Design review of an antibody Fv against a Polyangiales peptidylprolyl isomerase

The target, a peptidylprolyl isomerase from Polyangiales or possibly one domain of it: MADAKRQRHPDEPAKITAKHILVKYAGAKKAPESVTRTREEGCLRAQEARSKLEQGASFADVVSEYSEEPGAKSREGSVGTIQRSDVVPQFADAAFELKPGEVSHVVETDYGFHVIMRTE

The starting Fv, numbered sequentially along each chain: VH: QVQLLESGGKLVKPGGSLRLSCAASGFTFSKYVMIWIRQAPGKGLEWISYINAKGNRKIYADSLMGRFTISRDNAKNSLYLQMNSLRTEDTAVYYCARDGTEDYGYGDVNIQLAHWGQGTLVTVSS VL: DIVMTQSPLSLPVTPGEPASISCRSSQSLKGELYPFNVEWYLQKPGQSPQLLIYLAQFRASGVPDRFSGSGSGTDFTLKISRVEAEDAGVYYCMQSRQFPLTFGGGTKVEIK

The predicted pose of the binder on its target:
């Protein structure tokens, strides 16, 4: 992933508001025992979620179907307003380069695969 | 919809024992972490105990010094607190509370006390 | 144990005016993936506590949008944009980062 660790953009906002979908796999950090899919299957499932967003599915619906973050459904995937230091570097790098309304590529952290949307 | 009702609070003498109950309804009790919290008269809130959904992980405030035991009966939708060797400083309203999300077995704390019972008063006095 | 320190202890307010309550932790409450394990509760006179804000900034179900939460690290704030008479009571912050769960000492909001 060529852009996963690139230097902070000079015009990057201090804070953003974002939401995401988190797909887990067996062995990811804090994966529930019920998640048995492999890392490769997890990546493909996150790509499927991203494709549905590109095809016009609502973010809330895709969160409801795909996200394995606890409480994500009731927040519609929101992580709230964050600054770069509030989240892990891989998430921050992808999220802070987005314009409002943009959706990231599939991003891997120790927690699994993320599809991130900046809302503000 | 979600309802929690504590019962069993009464006046007891120092050194006595008392069992509190919390009856749950309006949700799938067996899927949620449950918490006991107390509030001494005119004082703030104090967490005292935690039990996971399965009932096999229990955590207690150190201030209890091993005198209290949390348990649950998922078939009866009931949470319990057995209190032994009661002291005057145990006088408080005791609340049961439910976490805001289902227990997926993560082991993370991340507790949001979204639902509280009305409380039951325990008075420990000579 | 993580100590939660609230200020002020007492907050008399005029209806319609803003209010702000501070909560400071003795240790960072920063999570690994998400920011902060801080909750806010309101205990109205004669009632059980009720959840207002979770994870520092999210309103619980049914909570009016005049309530907002913010903060990071060790410093957290609850704001009420325009206080109403029904907002009277004692406000508590709580950290849910680690056991033991610990509450602030409370802030009593009184309507003048």
């Amino acid at each position: 992933m060529a852009d996963a660790k690139r230097q902070r953009h000079p015009d990057e906002p201090a804070k953003i508001t974002a939401k995401h979908i988190l797909v887990k796999y067996a062995g990811a950090k804090k994966a529930p025992e019920s998640v048995t899919r492999t890392r490769e299957e997890g990546c493909l499932r996150a790509q499927e979620a991203r494709s549905k967003l590109e095809q016009g599915a609502s973010f809330a619906d895709v969160v409801s179907e795909y996200s394995e973050e606890p409480g994500a459904k009731s927040r519609e995937g929101s992580v709230g307003t964050i600054q770069r230091s509030d989240v892990v570097p891989q998430f921050a790098d992808a999220a802070f380069e987005l314009k409002p309304g943009e959706v990231s590529h599939v991003v891997e952290t120790d927690y699994g695969f993320h599809v991130i949307m900046r809302t503000e | 919809q979600v309802q929690l009702l504590e019962s069993g609070g009464k006046l007891v003498k120092p050194g006595g024992s008392l069992r509190l109950s919390c009856a749950a309804s309006g949700f799938t009790f067996s899927k949620y972490v449950m918490i006991w919290i107390r509030q001494a008269p005119g004082k703030g809130l104090e967490w005292i105990s935690y039990i996971n959904a399965k009932g096999n992980r229990k955590i207690y405030a150190d201030s209890l010094m091993g005198r209290f035991t949390i348990s649950r009966d998922n078939a009866k939708n009931s949470l319990y607190l057995q209190m032994n060797s009661l002291r005057t400083e145990d006088t408080a309203v005791y609340y049961c509370a439910r976490d805001g999300t289902e227990d997926y077995g993560y082991g993370d704390v991340n507790i949001q006390l979204a639902h509280w019972g009305q409380g039951t008063l325990v008075t420990v006095s000579s | 144990d993580i100590v939660m320190t609230q200020s002020p202890l007492s907050l008399p307010v005029t209806p319609g005016e803003p209010a702000s309550i501070s909560c400071r932790s003795s240790q960072s409450l920063k999570g690994e993936l998400y920011p902060f394990n801080v909750e806010w509760y309101l205990q109205k006179p004669g009632q059980s506590p009720q959840l207002l804000i979770y994870l520092a900034q999210f309103r619980a179900s049914g909570v009016p949008d005049r309530f907002s939460g913010s903060g990071s690290g060790t410093d957290f704030t609850l704001k009420i944009s325009r206080v109403e008479a029904e907002d009277a009571g004692v406000y508590y912050c709580m950290q849910s980062r680690q056991f033991p769960l610990t509450f602030g000492g409370g802030t009593k909001v009184e309507i003048k």

The site included target Glu69, Arg75, a strand from Val79 to Ile82, Asp86 and Tyr111, all initially approached by the light chain. The third heavy-chain binding loop lay against target Lys30 to Pro32. All structures and shifts in binding were computed, and none was checked by experiment.

When it came to the first candidate, light-chain Glu32 to Val, Tyr34 to Asn and Phe36 to Tyr, predicted binding got worse. Val32 still touched target Tyr111 but lost glutamate's hydrogen bond to it and its salt bridge with target Lys29. The short Asn34 hardly reached target Glu69, where tyrosine had packed and hydrogen-bonded. Tyr36 gained a hydrogen bond to target Asp86, apparently too little compensation, and the starting design remained the current lead.

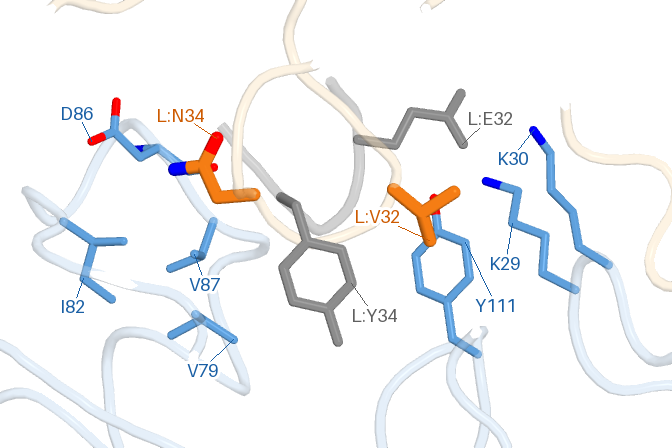
Light-chain Tyr34 to Asn and Glu32 to Val near target Lys29, Asp86 and Tyr111, with old side chains gray, new ones orange and target residues blue. In every panel, a dashed line is a polar contact in that particular model; some don't hold up in repeat predictions, and the text doesn't count them.

Light-chain Gln57 to Tyr, assessed against the target, gave a large computed loss in affinity and was dropped. Glutamine had rested on target Gly80 and hydrogen-bonded to the backbone of target Thr81. The candidate could not be placed reliably, but a bulky ring may fit poorly so close to the strand.

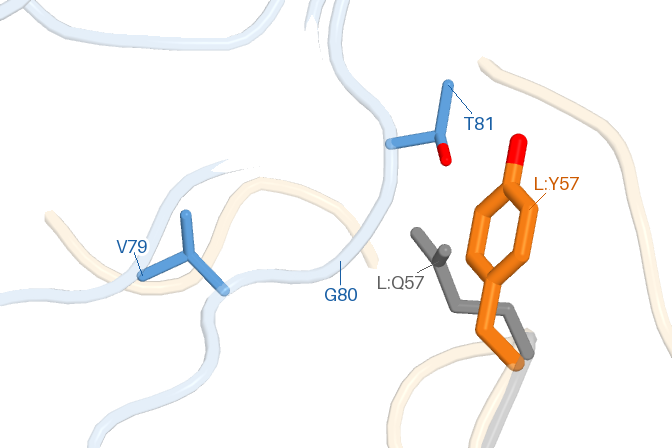
Light-chain Gln57 to Tyr beside target Val79, Gly80 and Thr81.

Heavy-chain Asp108 to Gln made little difference to predicted binding and was not kept. A salt bridge with target Lys30 gave way to packing against target Pro70, suggesting that the charge pair was replaceable.

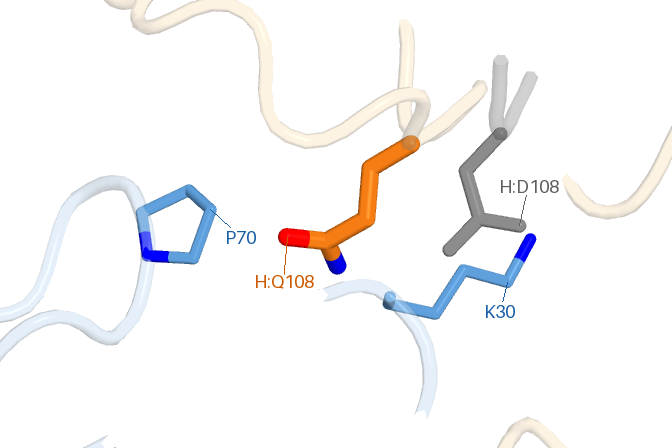
Heavy-chain Asp108 to Gln with target Lys30 and Pro70.

With light-chain Phe58 to Val included, the binder was expected to fall far short of the current lead. The ring had covered target Arg75, Ser78, Val79 and Gly80, a surface probably too broad for valine. No dependable binding arrangement emerged, and Phe58 stayed.

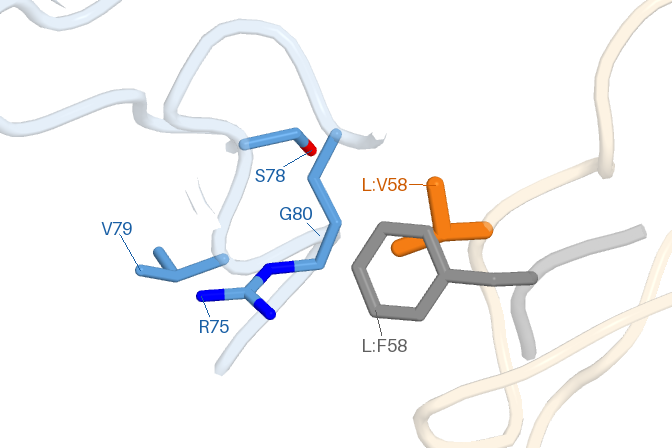
Light-chain Phe58 to Val beside target Arg75 and Ser78 to Gly80.

As for light-chain Tyr34 to Trp, modelled binding got better. Tryptophan kept the packing against target Glu69, though tyrosine's hydrogen bond was absent in this model. Its larger ring may have filled the space more fully. This candidate became the current lead.

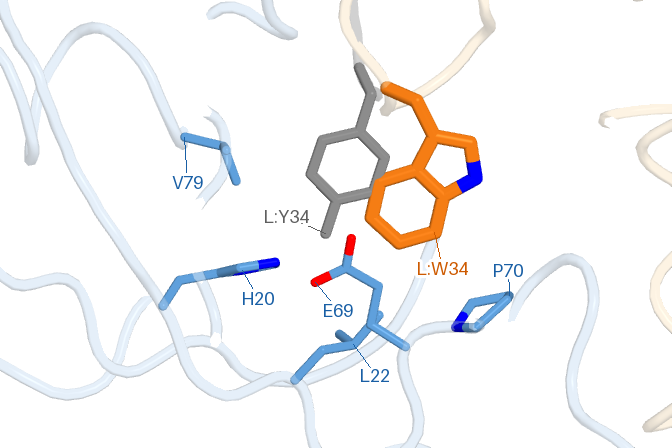
Light-chain Tyr34 to Trp among target His20, Leu22, Glu69 and Val79.

The candidate combining heavy-chain Tyr106 to Ile with light-chain Tyr54 to Asp and Phe58 to Gln showed a large predicted loss in affinity and was set aside. Tyr106 had touched target Pro32 and Pro70 and bonded to the target Glu68 backbone, while both light-chain rings had lain against target Arg75. The new contacts could not be modelled with confidence. Losing Phe58 was a plausible cause, given the valine result, but the changes were not separated.

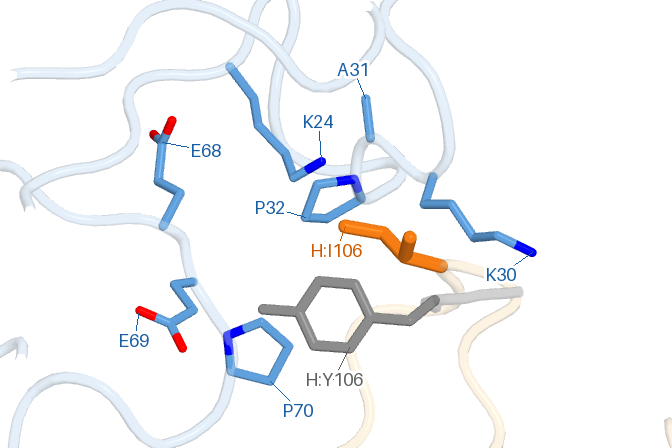
Heavy-chain Tyr106 to Ile, laid onto the earlier design's pose, near target Pro32, Glu68 and Pro70.

Light-chain Glu32 to Leu, Trp34 to Phe and Tyr54 to Asp made the Fv bind worse in the prediction, and none was kept. Leu32 touched target Tyr111 without the former hydrogen bond, and Phe34 offered target Glu69 a smaller ring. Asp54 made no lasting contact where tyrosine had met target Arg75, so an opposite charge seemed no substitute for reach. Heavy-chain Tyr106 also lost its backbone bond to the target.

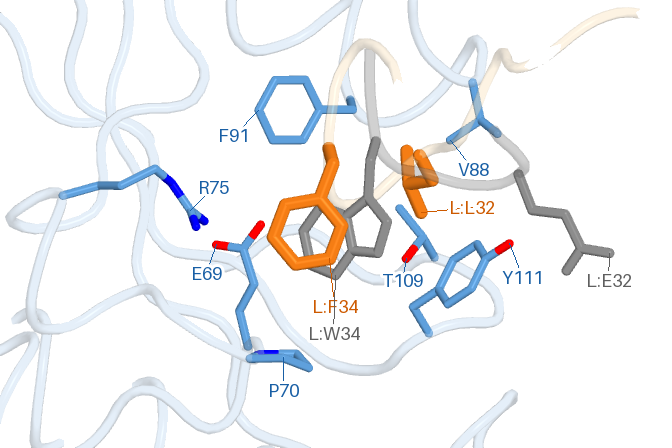
Light-chain Trp34 to Phe and Glu32 to Leu near target Glu69, Arg75 and Tyr111.

With heavy-chain Tyr104 to Asn in place, the binder was expected to track the current lead closely. Tyrosine had packed against target Pro32, whereas asparagine only grazed it and target Pro70, and heavy-chain Tyr106 shifted its contacts. The ring at 104 appeared to contribute little, though it was retained.

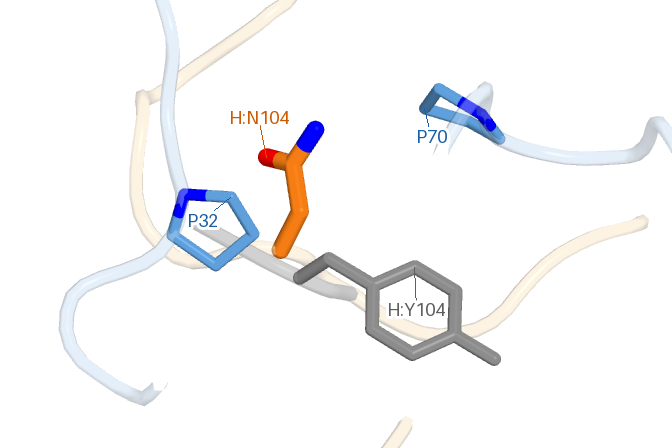
Heavy-chain Tyr104 to Asn with target Pro32 and Pro70.

In the case of light-chain Phe36 to Arg, predicted binding got worse, and the current lead stood. Packing against target Asp86 became a salt bridge, joined by a hydrogen bond to the target Thr81 backbone, while light-chain Glu32 lost its packing against target Tyr111. These contacts did not clearly explain the result, although taking a charged group out of water can cost more than its new bonds repay.

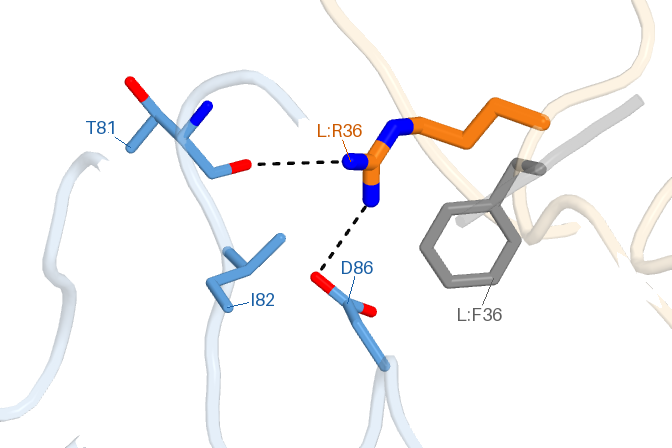
Light-chain Phe36 to Arg beside target Thr81, Ile82 and Asp86.

Heavy-chain Thr101 to Ile with light-chain Glu32 to Asp and Phe36 to Arg gave a computed gain in affinity, and all three were carried forward. Ile101 settled against target Pro70, where threonine had only brushed target Gly71. Asp32 stayed against target Tyr111, now with a backbone hydrogen bond, and formed a salt bridge with target Lys30. Arg36 exchanged phenylalanine's contact with target Asp86 for bonds to the backbone of target Val79 and Thr81. Since arginine alone had fared worse, the gain presumably depended on one or both accompanying changes.

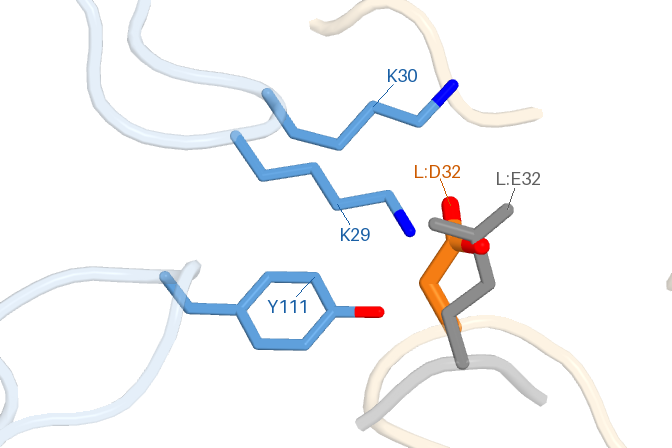
Light-chain Glu32 to Asp with target Lys29, Lys30 and Tyr111.

Light-chain Pro35 to Lys made the Fv bind far better in the model and joined the current lead. Proline had packed against target Asp86, yet lysine scarcely touched target Glu69, so the benefit was probably indirect. Light-chain Leu33 gained a backbone-to-backbone hydrogen bond with target Val88, and heavy-chain Tyr104 reached target Pro70. Light-chain Asp32 rearranged its bond to target Tyr111, and light-chain Arg36 lost its bond to target Val79. Removing proline's backbone constraint may have let the loop seat better.

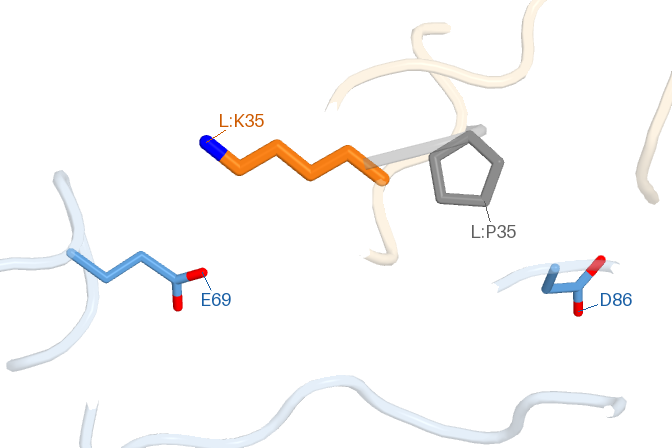
Light-chain Pro35 to Lys near target Glu69 and Asp86.

Carrying light-chain Leu33 to Ile, the binder was expected to stay about level with the current lead, which kept leucine. Both residues bonded to the target Val88 backbone and packed against target Tyr111 and His114, while one contact moved from target Val88 to Phe91. This patch seemed to accept either hydrophobic shape.

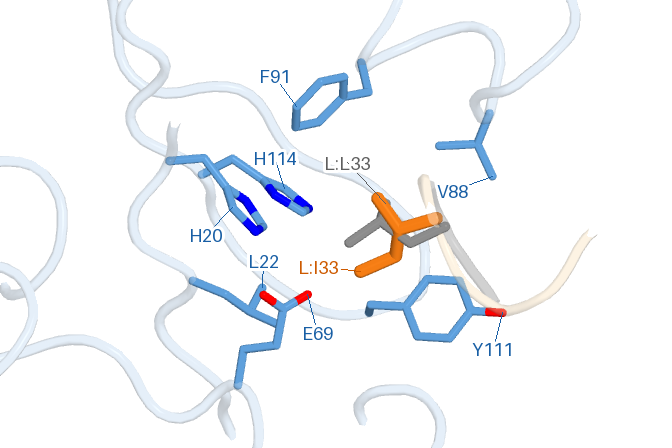
Light-chain Leu33 to Ile among target Val88, Phe91, Tyr111 and His114.

When it came to light-chain Leu55 to Arg, predicted binding got far worse, and the change was rejected. Leucine had only skimmed target Arg75. Arginine formed a salt bridge with target Glu69 but brought its positive charge close to target Arg75. Repulsion and disturbed neighbours probably outweighed the new pair: light-chain Leu33 lost its bond to target Val88, and light-chain Trp34 and Arg36 lost packing against target Arg75 and Asp86, respectively.

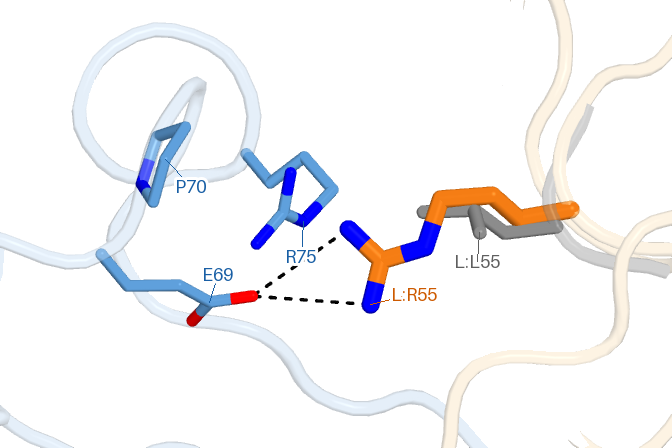
Light-chain Leu55 to Arg beside target Glu69, Pro70 and Arg75.

The candidate with heavy-chain Tyr106 to His showed essentially unchanged computed affinity and was not adopted. Packing moved from target Ala31 and Pro32 to target Pro70, and light-chain Asp32 lost packing against target Lys30. Either ring apparently served here.

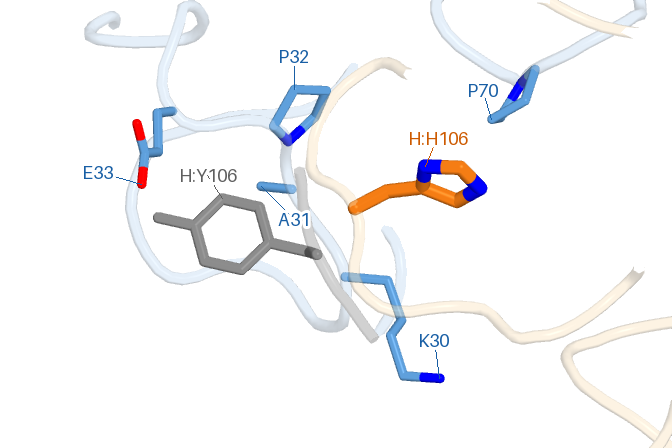
Heavy-chain Tyr106 to His near target Ala31, Pro32 and Pro70.

Heavy-chain Ile101 to Met with light-chain Arg36 to Ile and Gln57 to Thr made predicted binding worse, leaving the current lead in place. Met101 preserved the contact with target Pro70. Ile36 lost the salt bridge with target Asp86, Thr57 hardly reached target Gly80, and both gave up hydrogen bonds to the target Thr81 backbone. The shorter light-chain residues were the likelier cause, though neither was tested alone.

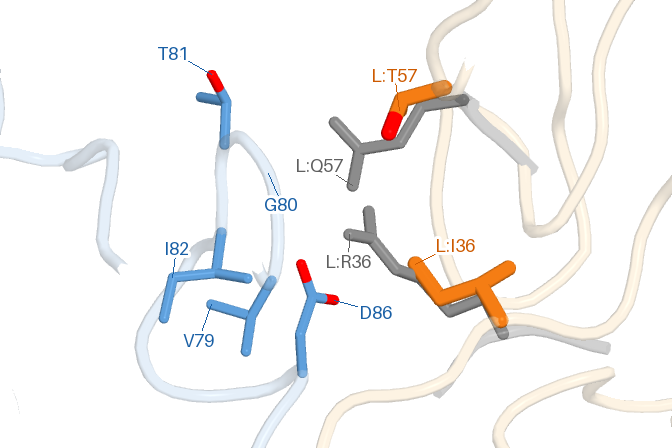
Light-chain Arg36 to Ile and Gln57 to Thr beside target Gly80, Thr81 and Asp86.

The best design overall carried heavy-chain Thr101 to Ile and light-chain Glu32 to Asp, Tyr34 to Trp, Pro35 to Lys and Phe36 to Arg. It was predicted to bind far better than the start, with a confidently modelled interface.

Its sequence: VH: QVQLLESGGKLVKPGGSLRLSCAASGFTFSKYVMIWIRQAPGKGLEWISYINAKGNRKIYADSLMGRFTISRDNAKNSLYLQMNSLRTEDTAVYYCARDGIEDYGYGDVNIQLAHWGQGTLVTVSS VL: DIVMTQSPLSLPVTPGEPASISCRSSQSLKGDLWKRNVEWYLQKPGQSPQLLIYLAQFRASGVPDRFSGSGSGTDFTLKISRVEAEDAGVYYCMQSRQFPLTFGGGTKVEIK

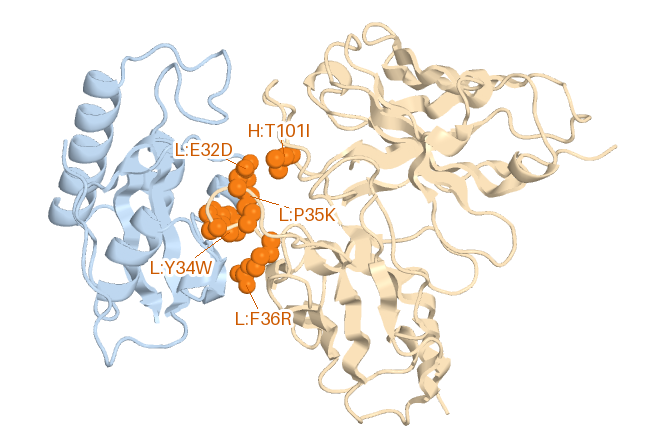
The whole final complex, with the target pale blue, the binder pale orange and side chains that differ from the start as orange spheres.

The predictions favored an interface carried by the light chain, with aromatic Phe58 and hydrogen-bonding Gln57 along the target strand, and probably Tyr54 against target Arg75. In the first light-chain loop they favored tryptophan at 34 against target Glu69, lysine over proline at 35, and leucine or isoleucine at 33. Asp32 and Arg36 in that loop were supported only together with hydrophobic heavy-chain Ile101, while heavy-chain positions 104, 106 and 108 each tolerated a single change. The predictions argued against a bulky ring at light-chain 57, a small side chain at light-chain 58, and a positive charge at light-chain 55 beside target Arg75.